The target was a peptidyl-prolyl cis-trans isomerase from Bacteroidota.

Target sequence: MKNSILSLLSLLLATTLLAQTSPAKKVTPAANKSTPAATKMAAPAAPRTTAPAAVALKTDIDSVSYALGISLASYYKAQGVSQLNTLLLSRAVSDLLQGKPTVLDNAASSTILNNYMTRLQSEKSKFNKQEGELFLAENKKRPEVKTTASGLQYEVLVQGAGEQPTAVDTVTCHYRGTFLDGKGFDNSYDRGQPISFPLNGVIRGWTEGLQLMKTGSKYRFYIPYSLGYGESDYMSIPGGSMLIFEVELIDIKRKK

Starting minibinder: MENLTSKELKELWNFSRRRLQQLEIKYFVGEELSDEEYEEMDELQEILEKAYKIAKKRGFPHL

In silico complex, binder last:
């Protein structure tokens, strides 16, 4: 999990960090561990294939150039960038590699990129908030869904008969967390063991919601972003996200 | 770090992630980083790794 998150972010950055990990005597190994395309000759005439978008990669530099483009686009796409001016991108690469003056220096480029990424994060959070608000407005119309004064929505999947916790108690739960699109972000059942935690140490939707449950219950919670992790990104949770949790309350340890 | 509340851990994570991104962009566009900034990048990466492990151990519903 941690490696997956950092690996996606570090695909492009790891190569640059390796180039600067030791300023003294740093030699970029140009050693291409090329998988030799030395296929045994005498292959029959391969069927003629048309490249997607009619592009051919004839030389090593063609292949390297295209792979760099894929790496760059993948990185920025993951950050939420949907459009780039590829002519200006190509121009900047050419200017720098040929030693020509560039339109933007490194400091101006850093400032522009930082400002743009900050704005994209804010816009993504706004979109997530609106998407969640639309879902919650429709979801509360379902007869099995109850809405509390805070805006927390829930439905009872299994009704238990035990005691209810208070905010100062420690609870033991199984849970499954998903986003609106059904993508899971955490699941205690797959780890094979429940978790225990003080109920006043969790997101507000859980603190409120679990106090509605009796031990042995299983509820589904629909948690507005304001009762979840809020507007800012937090690890794998995008800013402004509403959250869907299935929670099974197993045990309560009363605070003495 | 394991003594931090979930709110404090979230604030540390958000600050560290933002600061690391700023330094990474600076490096990526070819600005020269100081020795202190290189050390800061290493420290931020370690902070983020530790924070993630703590949050994962606690479960993501911790705030």

None of these binders was made or tested, and every structure and effect on binding is a computed prediction.

Benchmarked against the starting design, the first parent, Y38->R/E49->D ranked about equally for predicted binding. Both positions lay in the binder's second helix, and neither held a lasting contact with the target before or after, which probably explains the tolerance. The binder moved in the model and its E31 lost a hydrogen bond to target S110, at no evident cost.

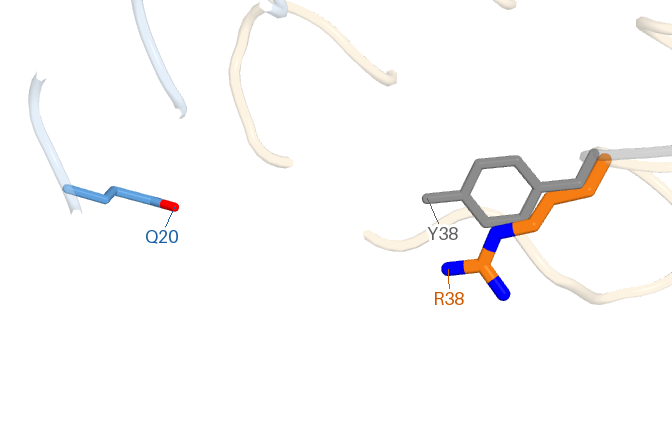
The binder's Y38->R change near target Q20, with the old side chain gray, the new one orange and target residues blue. Each close-up shows one of several predicted models, with close polar atoms joined by dashes; the discussion ignores those that don't recur across predictions.

Predicted binding after Y27->D/A51->G remained comparable. Position 27, in the binder's first helix, had no stable partner as tyrosine or aspartate, while position 51, in the second, only grazed target M235 either way. The binder shifted, losing the contact of its F28 with target L12 and the hydrogen bond from its E31 to target S110. The starting design remained the parent.

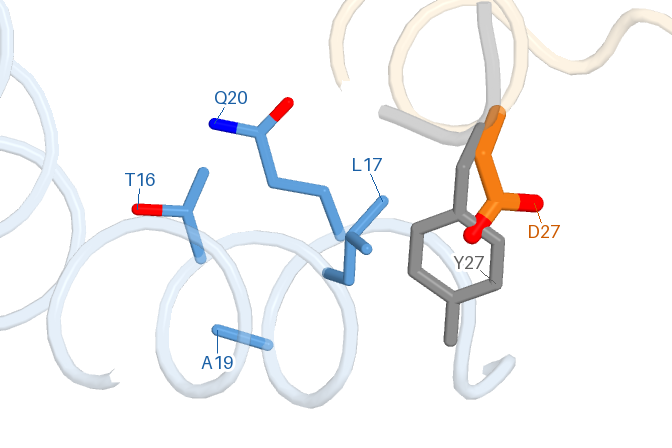
Binder Y27->D with target T16, L17, A19 and Q20.

The candidate Y52->F/F60->Q received the verdict of an impaired binder in the prediction and was dropped. In the parent, Y52 in the second helix and F60 in the C-terminal loop both lay against target M235. F60 also touched target D186 and hydrogen-bonded through its backbone to target D186 and Y229. The candidate could not be placed reliably, so its contacts were unknown. Trading an aromatic ring for a polar amide was a plausible cause, though the lost hydroxyl at 52 was not tested separately.

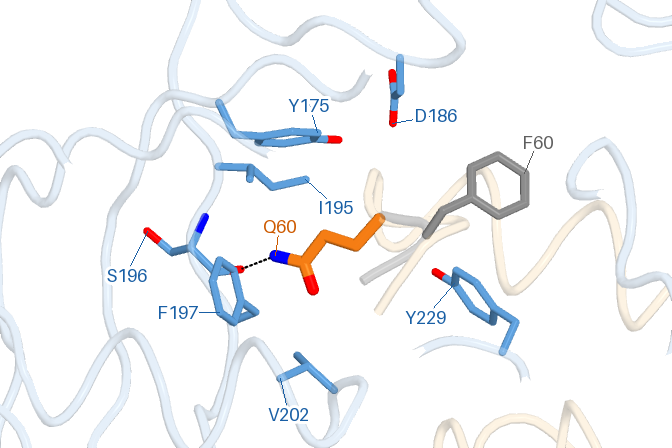
Binder F60->Q with target Y175, D186, F197, Y229 and nearby residues.

With I25->T/G30->L, predicted binding was essentially unaffected, and the parent stayed. In the binder's first helix, I25 had rested on target S110, L113 and N114. Threonine gave up S110 but added a hydrogen bond to N114. In the following loop, leucine at 30 replaced glycine's backbone hydrogen bond to target N106 with packing. Binder V29 and E31 also lost interactions with that asparagine, and binder W13 left target Y234, while binder F28 gained target L72 and Y76. Gains and losses may have cancelled.

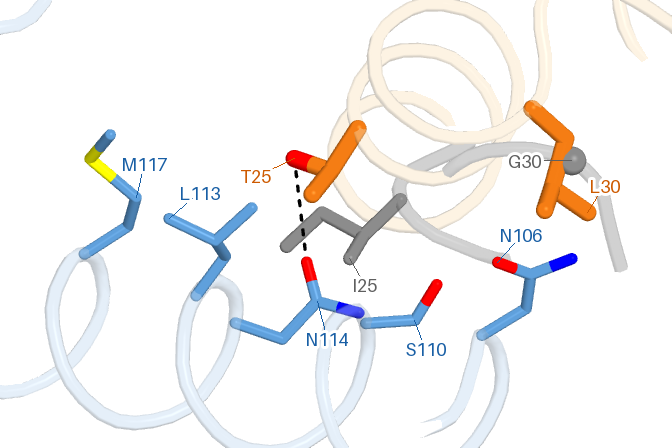
Binder I25->T/G30->L with target N106, S110, L113, N114 and M117.

The predicted effect of K10->R/N14->R, judged against the parent, was an improvement. Both positions lay in the first helix, facing a target loop. K10 had hydrogen-bonded to the backbone of target Y229 and touched target Y234, whereas R10 lay against both tyrosines. N14 had only brushed the loop, but R14 reached the backbone of target Y229, S232 and D233 with hydrogen bonds, as the binder settled into a new position. Arginine's long reach and multiple donors suit exposed backbone carbonyls, which may explain the gain, although neither change was isolated. This candidate became the parent.

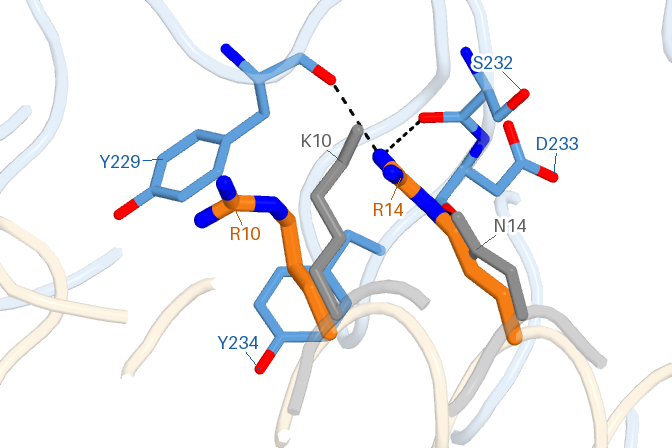
Binder K10->R/N14->R with target Y229, S232, D233 and Y234.

Computed binding after L9->V/Y52->A was on par with that of the parent, which was retained. Position 9 in the first helix only skimmed target Y234 with either side chain. Alanine at 52 gave up most of the tyrosine's contact with target M235, while binder M41 gained target L8 and binder P61 gained target V202. The ring at 52 thus seemed dispensable, making F60->Q the likelier cause of the earlier decline.

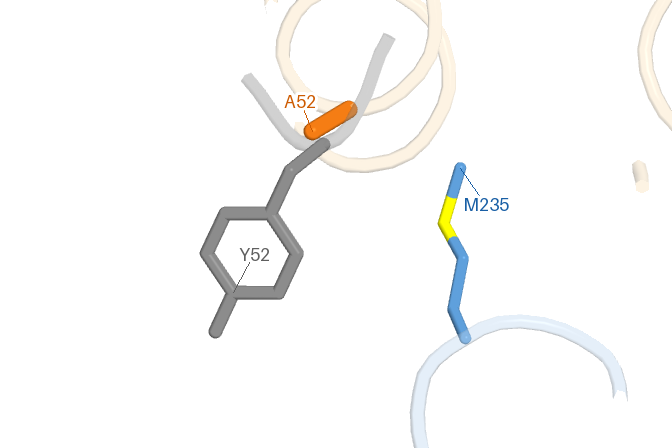
Binder Y52->A beside target M235.

Set against the parent, Y27->F ranked about equally for predicted binding and was not kept. In this parent, the first-helix tyrosine touched target L8. Phenylalanine, lacking only the hydroxyl, had no consistent contact, and the binder moved. This contact near the target's N-terminus apparently contributed little.

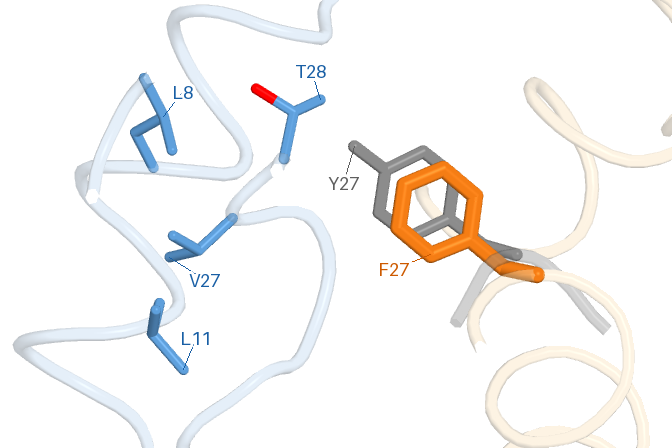
Binder Y27->F with target L8, L11, V27 and T28.

Modelled binding after Y38->R alone also remained comparable, leaving the parent in place. Neither the aromatic ring nor the positive side chain engaged the target steadily from this second-helix position, so the very different chemistry probably had nothing to act on.

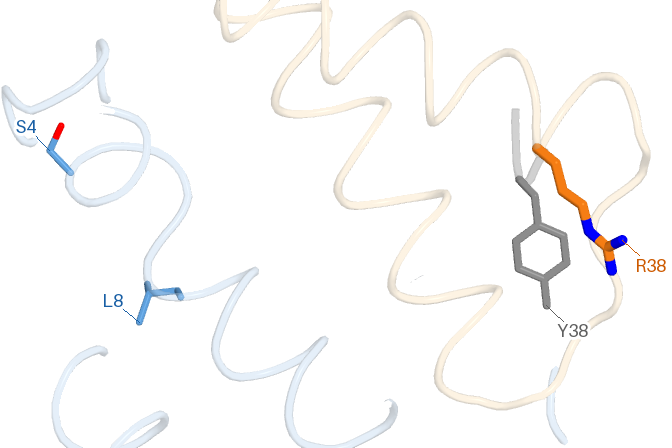
Binder Y38->R with target S4 and L8.

For R10->W/H62->Y, the computed verdict was an impaired binder, and the candidate was set aside. Tryptophan at 10 kept target Y234 but lost target Y229. In the C-terminal loop, H62 had touched target V202, whereas tyrosine lay against target F197 and P198. Binder S6 lost its hydrogen bond to the backbone of target G201, though binder R14 gained one to target S232. The bulkier rings may have fitted less well, but their effects could not be separated.

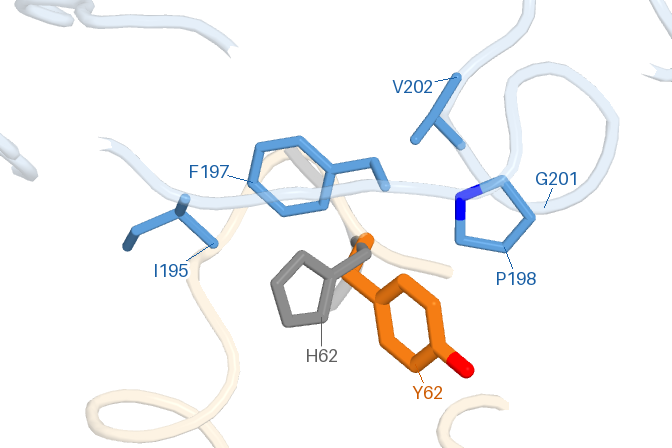
Binder H62->Y with target I195, F197, P198, G201 and V202.

If I25->V/G30->A were made, binding would probably be compromised, so the parent stood. Valine still met target S110, L113 and N114, and alanine exchanged glycine's backbone hydrogen bond to target N106 for packing. Binder Q21 gained target M117, while binder F28 lost target L12. A simple need for glycine could not explain the decline, since leucine had been tolerated alongside T25. Perhaps threonine's hydrogen bond had supplied compensation that valine could not, although the parents also differed.

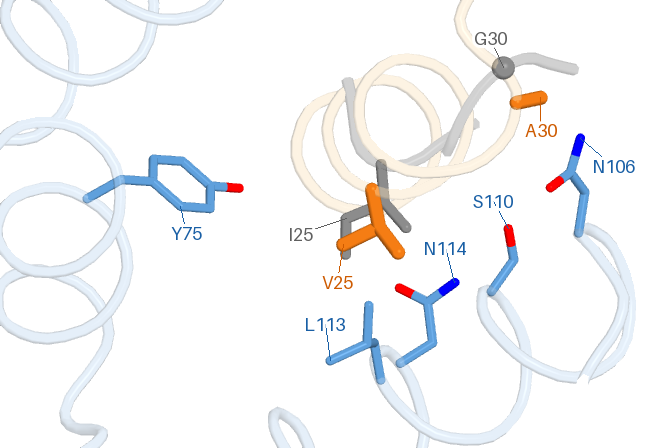
Binder I25->V/G30->A with target Y75, N106, S110, L113 and N114.

The effect of D42->Y/K56->Y on predicted binding was neutral, and neither second-helix change was carried forward. D42 had been marginally in touch with target S4, and tyrosine found no steady partner there. At 56, tyrosine turned a glancing contact with target R191 into packing and a hydrogen bond from the binder's backbone. Aromatic rings often lie well against arginine, but in this shifted complex the added contacts brought no net benefit.

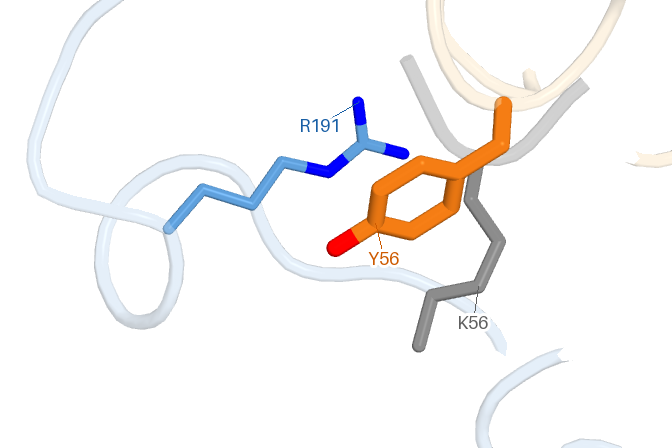
Binder K56->Y beside target R191.

Predicted binding after E24->K/E31->M was far worse than that of the parent, and the candidate was discarded. E24 in the first helix had touched target L11. E31, in the loop between the helices, had rested on target N106 and A107 and hydrogen-bonded to target S110. No dependable arrangement emerged for the candidate. Methionine could not replace that hydrogen bond, but earlier candidates had lost it without penalty. Reversing one negative charge and removing another may have mattered more.

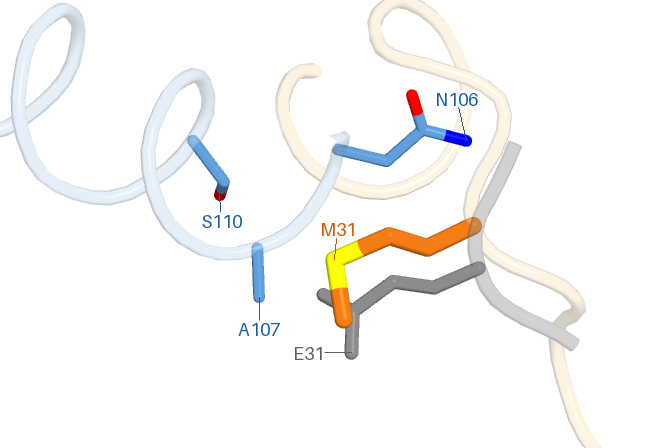
Binder E31->M with target N106, A107 and S110.

Benchmarked against the same parent, Q21->S/V29->Y ranked far lower for predicted binding and was rejected. Q21 in the first helix had only grazed target N114 and M117, whereas V29 at the end of that helix nestled against target N106, S109 and S110. The candidate's placement was too uncertain to give contacts. A large ring crowding the space of a compact valine was a reasonable suspicion, though the serine could have contributed.

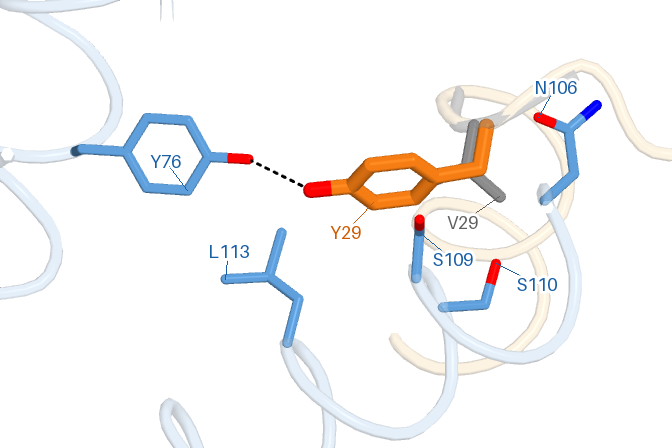
Binder V29->Y with target Y76, N106, S109, S110 and L113.

Binding after P61->V/L63->A improved in the prediction. In the parent, these C-terminal loop residues had made only faint contacts, P61 with target D186 and Y229, and L63 with target Y229 and Y234. Valine now sat among target Y175, F197, W206 and F245, and its backbone hydrogen-bonded to target Y229 and the backbone of target I203. Alanine touched target V202 and made a backbone hydrogen bond with target G201, while binder K56 gained one to target R191. The tail seemed to have seated better in an aromatic pocket, and this candidate became the parent.

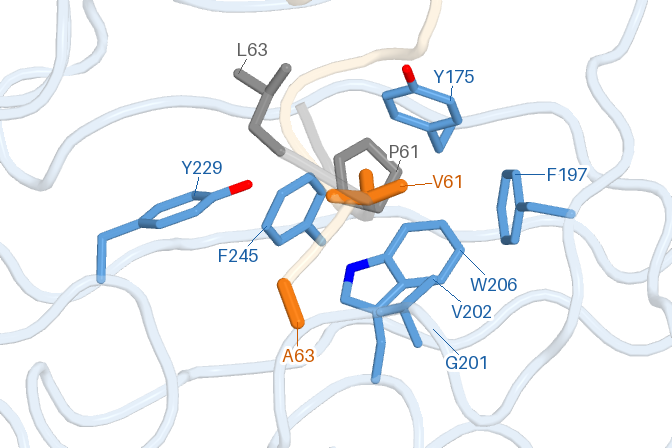
Binder P61->V/L63->A with target Y175, F197, G201, V202, W206, Y229 and F245.

The predicted verdict on V29->E/Y38->K was a severely impaired binder, and it was not kept. Glutamate still touched target S109 and S110, added target L113 and hydrogen-bonded through its backbone to target N106. However, the binder shifted and its G30 lost the bond to N106. Lysine at 38 gave up the contacts with target M1 and S4 that tyrosine made in this parent. Since arginine had been tolerated at 38, suspicion fell mainly on 29, where both larger replacements had accompanied large declines.

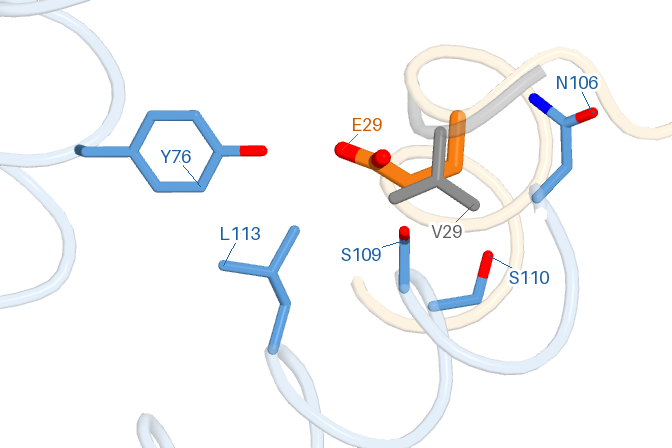
Binder V29->E with target Y76, N106, S109, S110 and L113.

Restoring two starting residues with R14->N/A63->L was predicted to compromise binding, so the parent stayed. Asparagine only brushed target D233, forfeiting arginine's hydrogen bonds to the backbone of target Y229, S232 and D233. Leucine kept the bond to target G201 and the contact with target V202, and added target I203. The binder moved and its W13 lost target Y234. The missing arginine bonds offered a ready explanation, but the larger terminal residue may also have hurt.

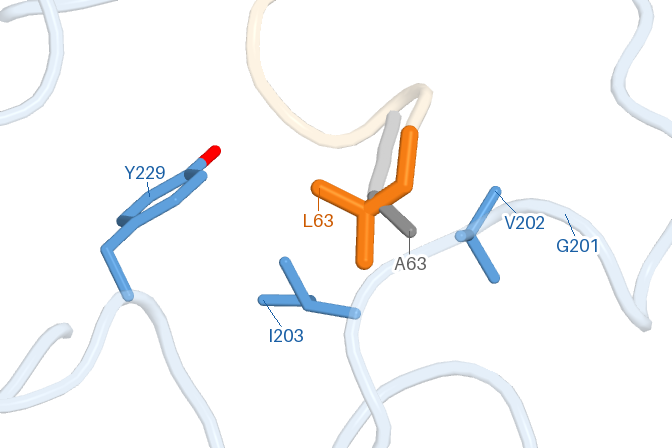
Binder A63->L with target G201, V202, I203 and Y229.

The computed effect of V61->P was an improvement, making this candidate the parent. Proline occupied the same pocket of target Y175, F197, W206 and F245 and kept the backbone bond with target I203. It lacked valine's bond to target Y229, while binder H62 gained contact with target G201. Proline's ring suits aromatic faces and may have stiffened the tail. With proline restored, L63->A was the only change from the K10->R/N14->R design, which pointed to alanine as the source of the earlier gain.

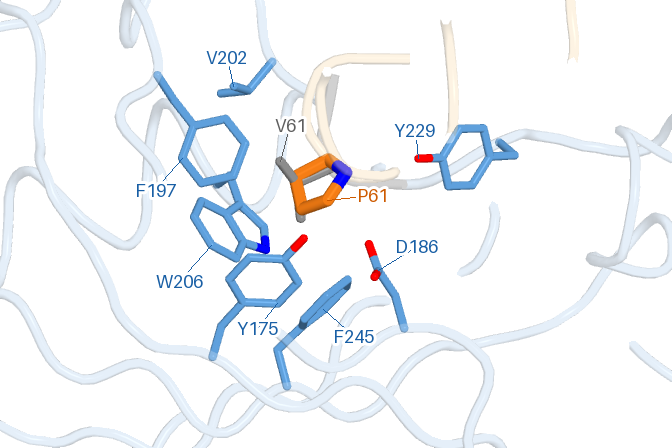
Binder V61->P with target Y175, D186, F197, V202, W206, Y229 and F245.

Predicted binding after D42->Y/L48->F was far worse than that of the parent. Neither second-helix residue had engaged the target steadily, but tyrosine now touched target L6 and phenylalanine target L17. The binder shifted, its F60 gaining target Y229 and its P61 target V202, while its K56 lost the bond to target R191. These contacts did not explain so large a decline. Because D42->Y had been tolerated in another pairing, phenylalanine disturbing the binder's own helix packing was one possibility.

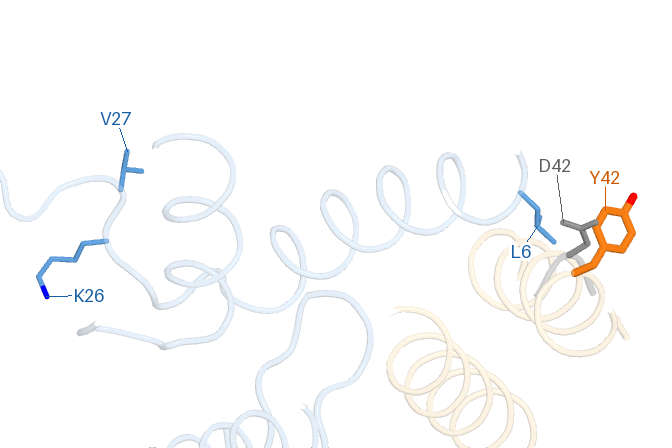
Binder D42->Y with target L6, K26 and V27.

The best design overall was therefore the V61->P candidate, which differed from the start by K10->R/N14->R/L63->A. It ranked far higher for predicted binding, with a confidently modelled interface.

Final sequence: MENLTSKELRELWRFSRRRLQQLEIKYFVGEELSDEEYEEMDELQEILEKAYKIAKKRGFPHA

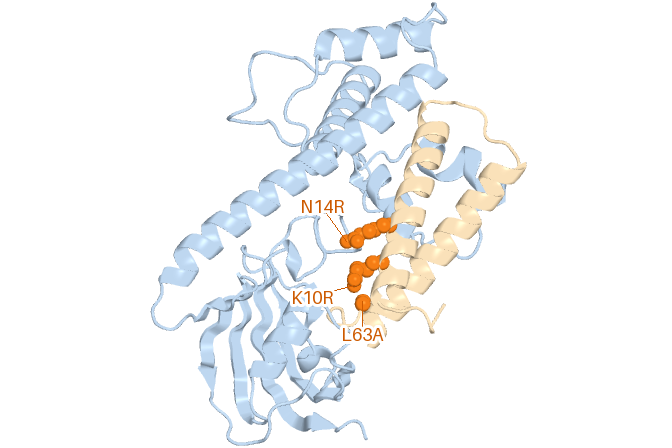
The whole final complex, with the target pale blue, the binder pale orange and side chains that differ from the start as orange spheres.

The predictions favored a binder that engaged this target in three regions. At the target loop carrying Y229 to M235, they favored arginines at binder positions 10 and 14, the first lying against tyrosines and the second bonding to backbone, with binder W13 covering target Y234 and M235.

At the target's aromatic pocket, they favored proline over valine at binder position 61. Beside it, binder F60 lay against target F185, D186, M235 and I237, and binder H62 against target F197, P198 and G201. A small alanine was preferred to leucine at 63, its backbone bonding to target Y234 in the final model.

Along the target helix from N106 to N114, they favored keeping the binder's compact V29 and acidic E31, with I25 and G30 or the roughly equivalent pair of threonine and leucine.

Changes to avoid, though each was tested only in a pair, included larger residues at binder position 29, glutamine at 60, phenylalanine at 48, tryptophan at 10 with tyrosine at 62, valine at 25 with alanine at 30, and the joint loss of the glutamates at 24 and 31. Binder positions 27, 38 and 52 appeared more forgiving, and extra contacts alone were no guarantee of better predicted binding.